The target is a nuclear transport factor 2 family protein from Lapidilactobacillus.

Target sequence: METLTEYFTLSDTACHDQASLQKLLTLFADEAIVTDNRGYVYRGREQVDQFFKNFFTENIKLKHIFEVYKQDNRVEVNWGVVGQKEKSRKIFALTGTDLATLDDRGKIINLRVTTNH

Starting antibody Fv, with heavy (HC) and light (LC) chains each numbered sequentially: VH: QVHLVQSGSELKKPGASVKVSCKASGYTDTVNQIKWVRQAPGQGLEWMGWIYTYTGEPAYAQGFTGRFVFSLDTSVDTAFLEISSLKTEDTGIYYCATQEFDPDDLFYNSLNGLSVWGRGTLVTVSS VL: QSVLTQPPSASGTPGQSVNISCSGSSSNIGRDSVYWYQQLPGTAPKLLIYRNNKRPSGVPDRFSGSKSDTSASLAISGLRSEDEADYYCATQGNTVFSELFGGGTKLTVL

Here is the predicted structure of the unmutated complex.
């Protein structure tokens, strides 16, 4: 399974299934860099893991639709998501684009997330 | 608007314990962590760590992994700092602080800095 | 070990400008956003500048921040006696969601 396809598939269940979350975290290299939609940068195993653990605690009932475009080690994903904020219970829907780079093992070494309003 | 209200000052002897409270009021869904900052007399700000408000999981800065315990009581929106086996070097002002973020954002991040601070709790440890 | 270095003191006269420097490295200022905090005597710190150069609501535009390479600067124009305070720069630290503070600069307004 292509790495980003697996990432987005697991993203629907990681908020309520610990095995999905742990598997999703293994898709990232130890030296991975994740940049969120506001430009905050999470570097390395600990920060990347904490970013996703927090995200899947704060957001529930996630459902993605996505299309993966891969060329060599670069991957672009156009996605749409619906979900619910855990505390406020507010339902949301939005679209975005992820740009990823994979290493020789197929692990994500760079992920940049952008959102469309 | 989130407000952080801290407990009053404490005077303790070496070897005792102290528990400082930090009560959050206002829109608690704009807060996902409480950070603790120490300031010894005449010294600068020293980051001690944070506690995640969703789970109560703490994280400690190097040097604060022993006698310092962060905890959370979500029923009253209150974070706590407990210091055991007090030493005179623990004398200082202990602040709780947090960032507010837009609850409608997809990601809650720290790019906005520590925008909300408690007034601080002075802990004095002397024999 | 990451260290943010600030001059221990700075001074100016009312109406003038002052700059407070913050020197770091490629592992902090060189790659992460810089924040500034003002601490008036006997009070808690207050966020003054975030994301290098942005002001929270209620902070006057005579306070400005800048960042270049591995250094940052807080500029205060139109200096007033009430600006007499300690000023701290900060960045993301080197542990999970940690904070790294500079040593602070005591500003005296003469």
């Amino acid at each position: 399974m292509e790495t980003l396809t697996e990432y987005f598939t697991l993203s629907d269940t990681a908020c309520h299934d610990q095995a999905s979350l742990q598997k999703l975290l293994t898709l990232f290299a130890d030296e991975a860099i994740v940049t969120d939609n506001r430009g905050y940068v999470y570097r390395g195993r600990e920060q990347v893991d904490q970013f996703f653990k927090n995200f899947f605690t704060e957001n529930i009932k996630l459902k993605h639709i996505f299309e993966v475009y891969k060329q060599d080690n670069r991957v672009e994903v156009n996605w749409g998501v619906v979900g619910q904020k855990e505390k406020s219970r507010k339902i949301f829907a939005l679209t975005g684009t992820d740009l990823a780079t994979l290493d020789d093992r197929g692990k994500i070494i760079n992920l940049r997330v952008t959102t469309n309003h | 608007q989130v407000h952080l209200v801290q407990s009053g000052s404490e005077l303790k002897k070496p070897g005792a314990s102290v528990k400082v409270s930090c009560k959050a009021s206002g829109y608690t869904d704009t807060v996902n962590q409480i950070k603790w900052v120490r300031q010894a007399p005449g010294q600068g700000l020293e980051w001690m760590g944070w506690i995640y408000t969703y789970t109560g999981e703490p994280a400690y800065a190097q040097g604060f992994t022993g006698r310092f315990v962060f905890s959370l009581d979500t029923s009253v929106d209150t974070a706590f700092l407990e210091i055991s086996s007090l030493k005179t070097e623990d004398t200082g002002i202990y602040y709780c602080a947090t960032q507010e973020f837009d609850p409608d954002d997809l990601f809650y991040n720290s790019l906005n800095g520590l925008s909300v601070w408690g007034r601080g709790t002075l802990v004095t440890v002397s024999s | 070990q990451s260290v943010l270095t600030q001059p221990p003191s700075a001074s100016g006269t009312p109406g003038q400008s002052v700059n407070i420097s913050c020197s770091g490295s490629s592992s902090n200022i060189g790659r992460d956003s810089v924040y500034w905090y003002q601490q008036l005597p006997g009070t808690a710190p207050k966020l003054l500048i975030y994301r290098n150069n942005k002001r929270p609501s209620g902070v006057p535009d005579r306070f400005s921040g800048s960042k270049s390479d591995t250094s940052a600067s807080l500029a205060i124009s139109g200096l007033r006696s009430e600006d007499e305070a300690d000023y701290y720069c900060a960045t993301q630290g080197n542990t999970v969601f940690s904070e790294l503070f500079g040593g602070g600069t005591k500003l005296t307004v003469l």

All structures and outcomes here are computed predictions, not experimental measurements.

## Candidate 1

What effect does HC p.Tyr52Phe/p.Thr55Asp have on affinity for the target?

Prediction: Affinity decreases sharply.

HC Tyr52, in CDR-H2, lies against target Asn54, Thr57 and Glu58, hydrogen-bonding to Glu58 and the Asn54 backbone. Phenylalanine lacks its hydroxyl, while aspartate at HC 55 may bring negative charge near Glu58. Either could matter, but the candidate has no reliable pose. The starting design stays.

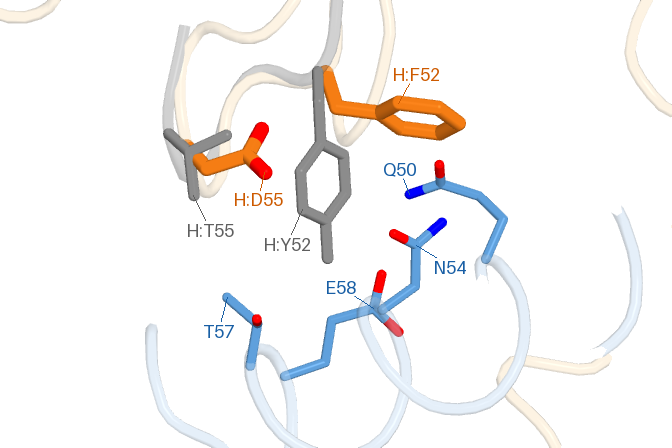
HC p.Tyr52Phe/p.Thr55Asp is overlaid on the earlier pose near target Asn54, Thr57 and Glu58, with old side chains gray, new ones orange and target residues blue. These views use one predicted model apiece and draw its polar contacts as dashes; the text follows the consensus of the predictions, so the two can differ.

## Candidate 2

Does HC p.Tyr54Arg/p.Asp105Gly strengthen binding?

Prediction: No, binding gets much weaker.

HC Tyr54 rests against target Thr57, Glu58, Glu86 and Lys87, and HC Asp105, in CDR-H3, forms a salt bridge with target Arg38. The changes remove both a flat ring and the bridging charge, plausible costs, although no dependable pose emerges to check.

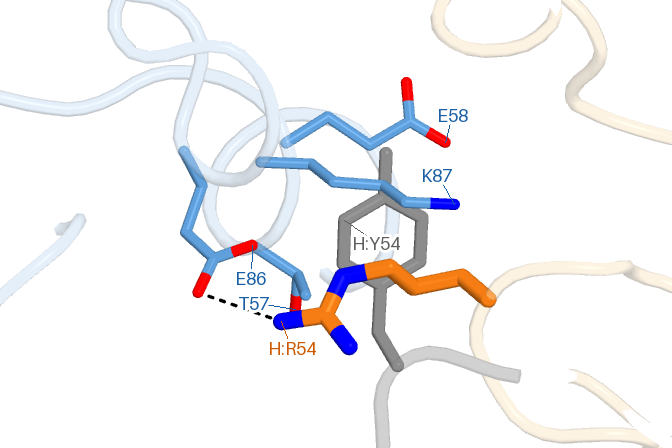
HC p.Tyr54Arg is shown with target Thr57, Glu58, Glu86 and Lys87.

## Candidate 3

Is HC p.Tyr54Asp/LC p.Arg31Ser a help, a hindrance or neither?

Prediction: A major hindrance.

Aspartate replaces the HC 54 ring with negative charge beside two target glutamates. Serine at LC 31 removes a like charge near target Arg43, but also the long side chain resting on it. The pose is uncertain, so these explanations are tentative.

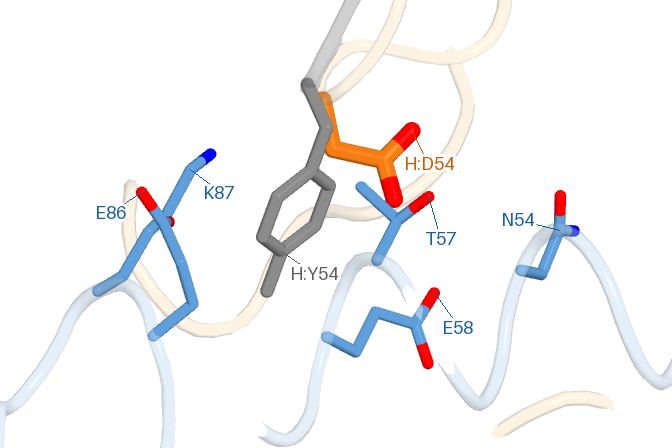
HC p.Tyr54Asp is overlaid on the earlier pose near target Glu58, Glu86 and Lys87.

## Candidate 4

Might the HC p.Thr28Arg/p.Leu106Ile variant bind more poorly?

Prediction: No; binding should be similar.

HC 28 only grazes target Lys87 with either side chain. Isoleucine at HC 106 keeps the backbone hydrogen bond to target Lys85 and exchanges contact with Phe55 and Leu94 for Phe92, apparently an even hydrophobic trade. Neither change is kept.

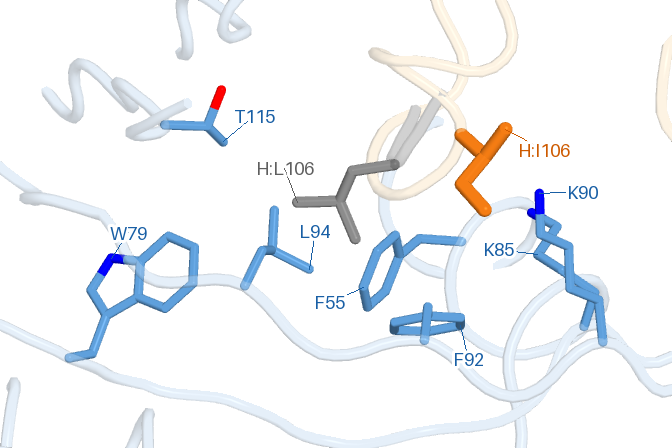
HC p.Leu106Ile is shown with target Phe55, Lys85, Phe92 and Leu94.

## Candidate 5

Could HC p.Tyr54Asn/LC p.Phe97Gly weaken the interaction?

Prediction: Yes, it likely weakens it greatly.

Two aromatic rings go at once, one from HC 54 and one from CDR-L3, where LC Phe97 leans on target Tyr42. The smaller replacements probably cover less surface, but the model cannot place this candidate with confidence.

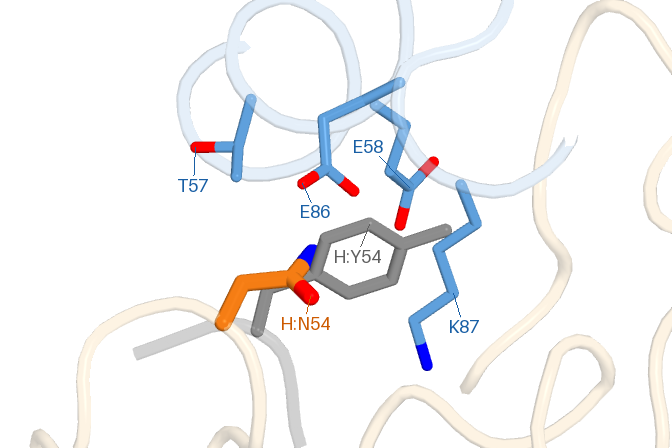
HC p.Tyr54Asn is shown with target Thr57, Glu58, Glu86 and Lys87.

## Candidate 6

Does HC p.Gln33Tyr/p.Glu57Asp improve, impair or maintain binding?

Prediction: It likely improves binding.

Neither original residue holds a steady contact. HC Tyr33, in CDR-H1, now hydrogen-bonds to Asn54 on a target helix, while HC Asp57 remains unengaged. HC Asn109 and Leu111 also reach target Tyr42, although HC Tyr52 loses its bond to the Asn54 backbone. Tyrosine's longer reach is a plausible contributor, but is not tested alone. This becomes the best design so far.

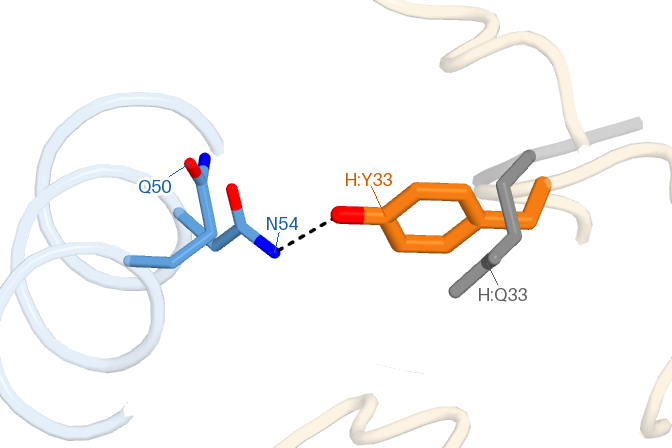
HC p.Gln33Tyr is shown with target Gln50 and Asn54.

## Candidate 7

How does HC p.Gln99Pro/LC p.Thr95Ile affect affinity?

Prediction: Affinity increases.

HC 99 gives up a hydrogen bond to target Tyr40, and neither new residue steadily touches the target. Elsewhere, LC Asp32 gains a hydrogen bond to target Gln47. The contacts do not readily explain the improvement; proline might help by restricting the shape of CDR-H3. Both changes join the previous pair in the best design so far.

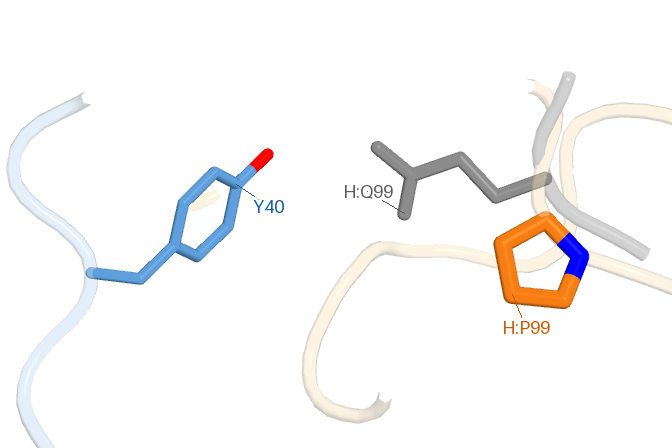
HC p.Gln99Pro is shown with target Tyr40.

## Candidate 8

Does HC p.Tyr33Glu/p.Asn109Asp make binding stronger?

Prediction: No, it becomes far weaker.

HC 33 loses its bond to target Asn54. HC Asn109 hydrogen-bonds to target Asp36 and Tyr42, whereas aspartate makes neither bond, and the pose shifts. Swapping an amide donor for a carboxylate beside Asp36 may turn attraction into repulsion.

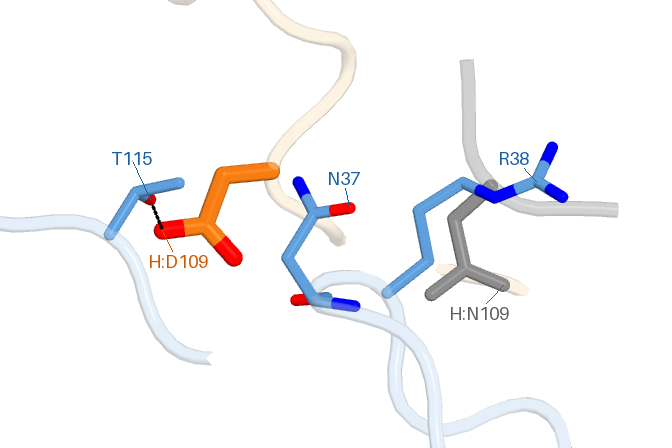
HC p.Asn109Asp is shown near target Asn37, Arg38 and Thr115, with the old binder overlaid on the new pose.

## Candidate 9

What is the verdict on HC p.Asp29Gln/LC p.Asp32Gln: help, hindrance or neither?

Prediction: A serious hindrance.

HC 29 still touches the target loop at Ser88 but loses its hydrogen bond there. LC 32 switches its bond from target Gln47 to the Val41 backbone. The binder shifts, and HC Asn109 lets go of target Asp36. Short acidic side chains may suit these sites, near target Lys87 and Arg43, better than longer neutral ones.

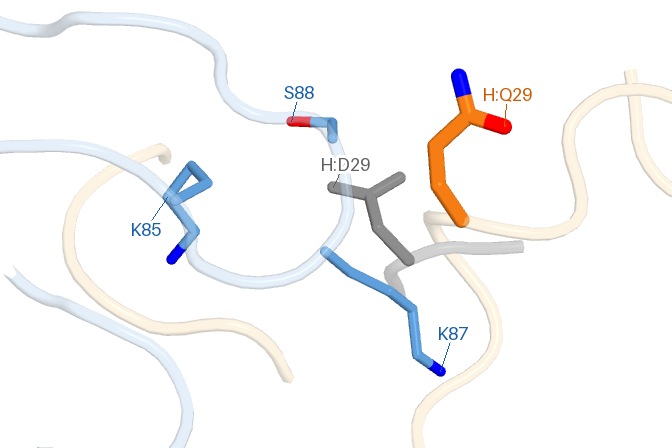
HC p.Asp29Gln is shown with target Lys85, Lys87 and Ser88.

## Candidate 10

Might poorer binding be expected from LC p.Arg31Tyr/p.Asp32Ser?

Prediction: Yes, poorer binding is expected.

In CDR-L1, Tyr31 keeps the backbone bond to target Arg43 and adds packing and another hydrogen bond. Ser32, however, only brushes target Gln47, and HC Tyr108 slips off target Lys85. These losses may outweigh the new contacts.

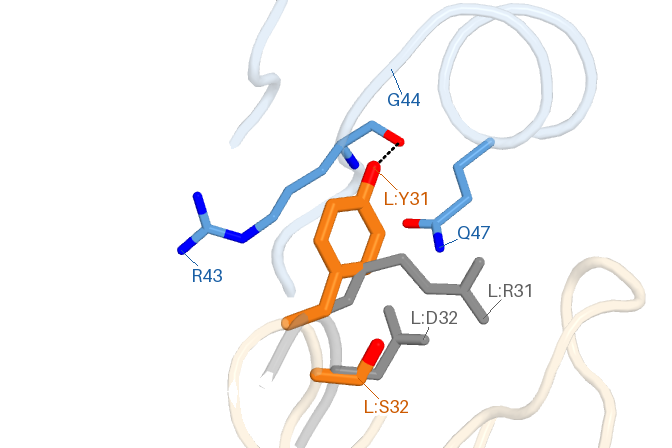
LC p.Arg31Tyr/p.Asp32Ser is shown with target Arg43, Gly44 and Gln47.

## Candidate 11

Could HC p.Tyr52Phe/p.Leu111Phe loosen the interaction?

Prediction: Yes, it likely weakens it a great deal.

HC Phe52 still rests on target Asn54 and Thr57 but cannot hydrogen-bond to Glu58. HC 111 loses contact with target Tyr42 despite its greater size, and the pose moves. Together with candidate 1, this suggests the tyrosine hydroxyl matters, though each has a second change.

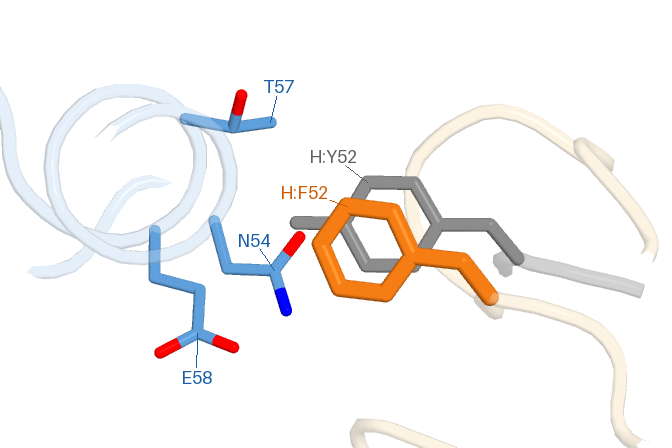
HC p.Tyr52Phe is shown with target Asn54, Thr57 and Glu58.

## Candidate 12

Will HC p.Val31Pro/p.Asn112Trp improve, impair or maintain binding?

Prediction: It likely impairs binding.

Proline drops a faint contact with target Lys87. Tryptophan spreads over target Tyr40, Tyr42 and Gln47 but forfeits asparagine's hydrogen bond to Tyr40. Its bulk may drive the accompanying shift in pose, in which the salt bridge between HC Asp104 and target Lys90 breaks.

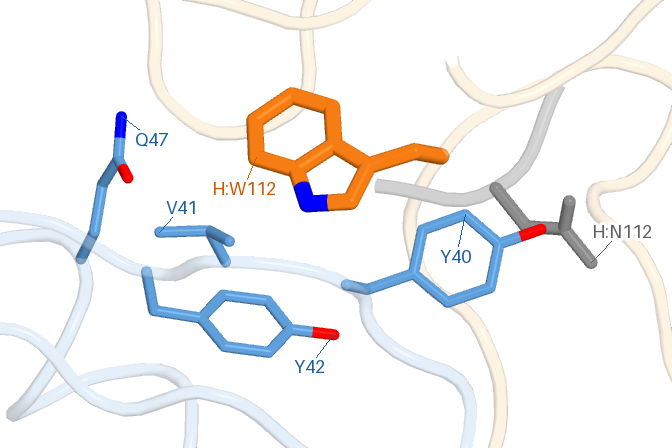
HC p.Asn112Trp is shown with target Tyr40, Tyr42 and Gln47.

## Candidate 13

What does HC p.Tyr52Asn/p.Asp105Trp do to affinity?

Prediction: Affinity falls steeply.

Asparagine at HC 52 can hydrogen-bond but lacks tyrosine's ring and reach toward target Glu58. Tryptophan at HC 105 cannot form the salt bridge with target Arg38. Both are plausible costs, with no trustworthy pose to confirm them.

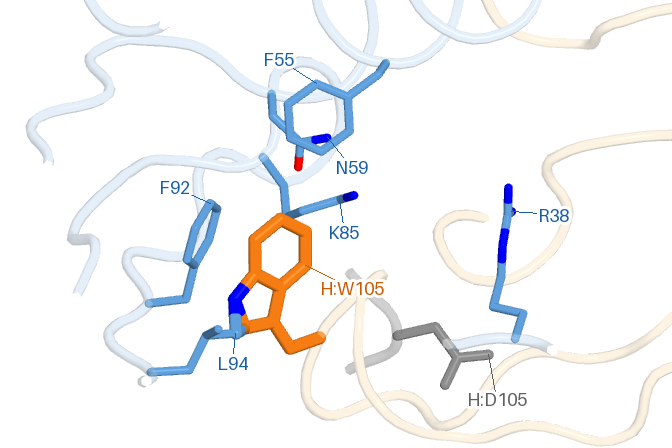
HC p.Asp105Trp is shown with target Arg38, Phe55 and Lys85.

## Candidate 14

Does HC p.Thr53Asn/LC p.Phe97Asn tighten binding?

Prediction: No, binding weakens greatly.

HC Thr53 holds target Lys87 through side-chain and backbone hydrogen bonds, and asparagine keeps neither. LC 97 loses its packing against target Tyr42 and Gln50. As with glycine in candidate 5, a small residue there seems a poor substitute for the ring.

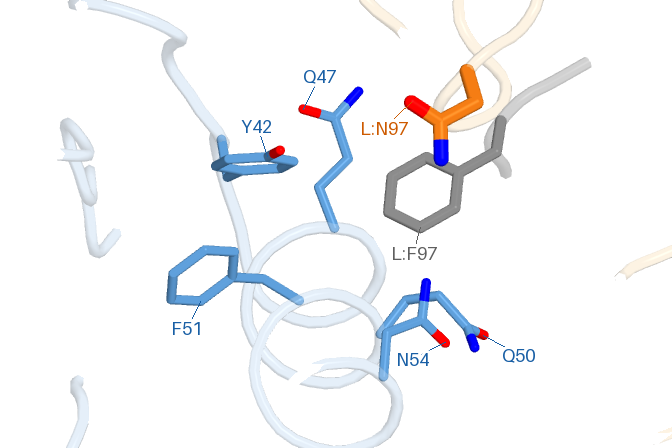
LC p.Phe97Asn is shown with target Tyr42, Gln47 and Gln50.

## Candidate 15

Would HC p.Tyr54Gly/LC p.Arg51Lys help, hinder or do neither?

Prediction: It hinders binding severely.

Glycine at HC 54 leaves only glancing contact with target Glu86 and Lys87. LC Arg51, in CDR-L2, hydrogen-bonds to the backbone of target Arg38 and Gly39; lysine keeps the charge but loses those bonds, perhaps for want of arginine's broad guanidinium group. The pose also shifts.

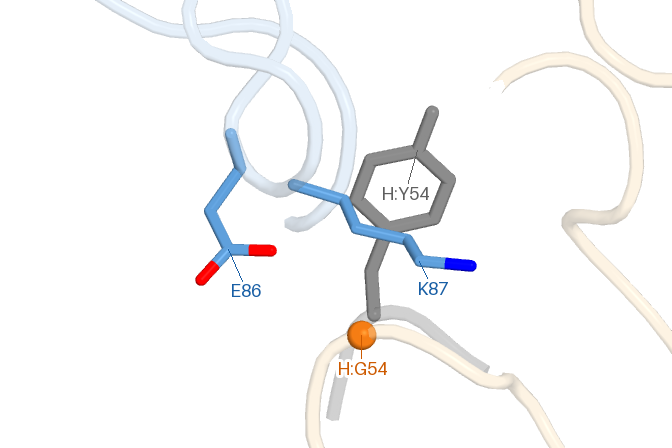
HC p.Tyr54Gly is shown near target Glu86 and Lys87, with the old binder overlaid on the new pose.

## Candidate 16

Might the HC p.Ser110Tyr/LC p.Val96Gln variant bind less well?

Prediction: Yes, it should bind more poorly.

HC 110 goes from slight contact to resting on target Tyr40, while LC 96 keeps target Gln47 and exchanges Gln50 for Tyr42. HC Asn109 loses its packing on Tyr40 and its bond to target Asp36, suggesting that the larger side chains displace a useful contact.

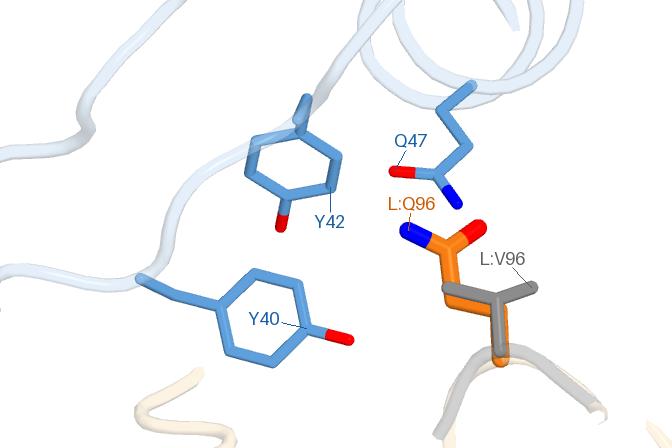
LC p.Val96Gln is shown near target Tyr40, Tyr42 and Gln47, with the old binder overlaid on the new pose.

## What the target wants

The best design overall is candidate 7, carrying HC p.Gln33Tyr/p.Glu57Asp/p.Gln99Pro and LC p.Thr95Ile. It has a confidently modelled interface and is predicted to bind far better than the start.

Final sequence: VH: QVHLVQSGSELKKPGASVKVSCKASGYTDTVNYIKWVRQAPGQGLEWMGWIYTYTGDPAYAQGFTGRFVFSLDTSVDTAFLEISSLKTEDTGIYYCATPEFDPDDLFYNSLNGLSVWGRGTLVTVSS VL: QSVLTQPPSASGTPGQSVNISCSGSSSNIGRDSVYWYQQLPGTAPKLLIYRNNKRPSGVPDRFSGSKSDTSASLAISGLRSEDEADYYCATQGNIVFSELFGGGTKLTVL

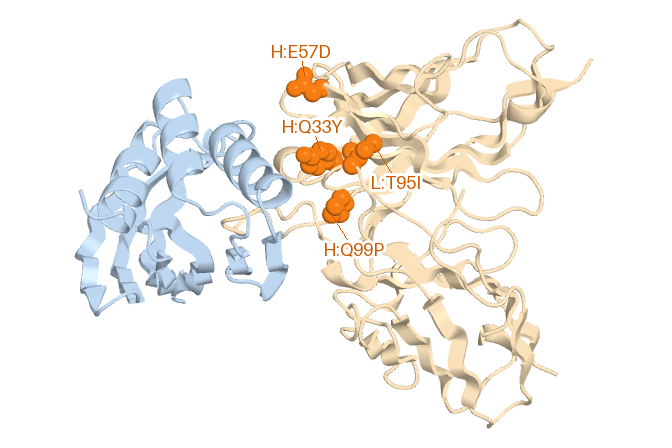
The final complex is shown with the target pale blue, the binder pale orange and the changed side chains as orange spheres.

Because the changes come in pairs, preferences at single positions are inferences. The predictions favor tyrosines at HC 33, 52 and 54 along the target helix bearing Asn54, Thr57 and Glu58, with HC Thr53 and Asp29 holding the Lys87–Ser88 loop.

In CDR-H3, they favor aspartates at HC 104 and 105 facing target Lys90 and Arg38, and leucine or isoleucine at HC 106. HC Phe107, never varied, packs against target Phe51, Phe55 and Val113. Around target Asp36, Tyr40 and Tyr42, neutral asparagines at HC 109 and 112 supply hydrogen bonds beside HC Leu111. The light chain contributes Asp32 for target Gln47, Arg51 for the Arg38–Gly39 backbone, and the Phe97 ring for Tyr42.

The predictions argue against removing the CDR-H2 tyrosines, neutralizing the contacting aspartates, placing negative charge beside target Asp36, or adding bulk at HC 110–112, where new packing does not appear to repay lost hydrogen bonds.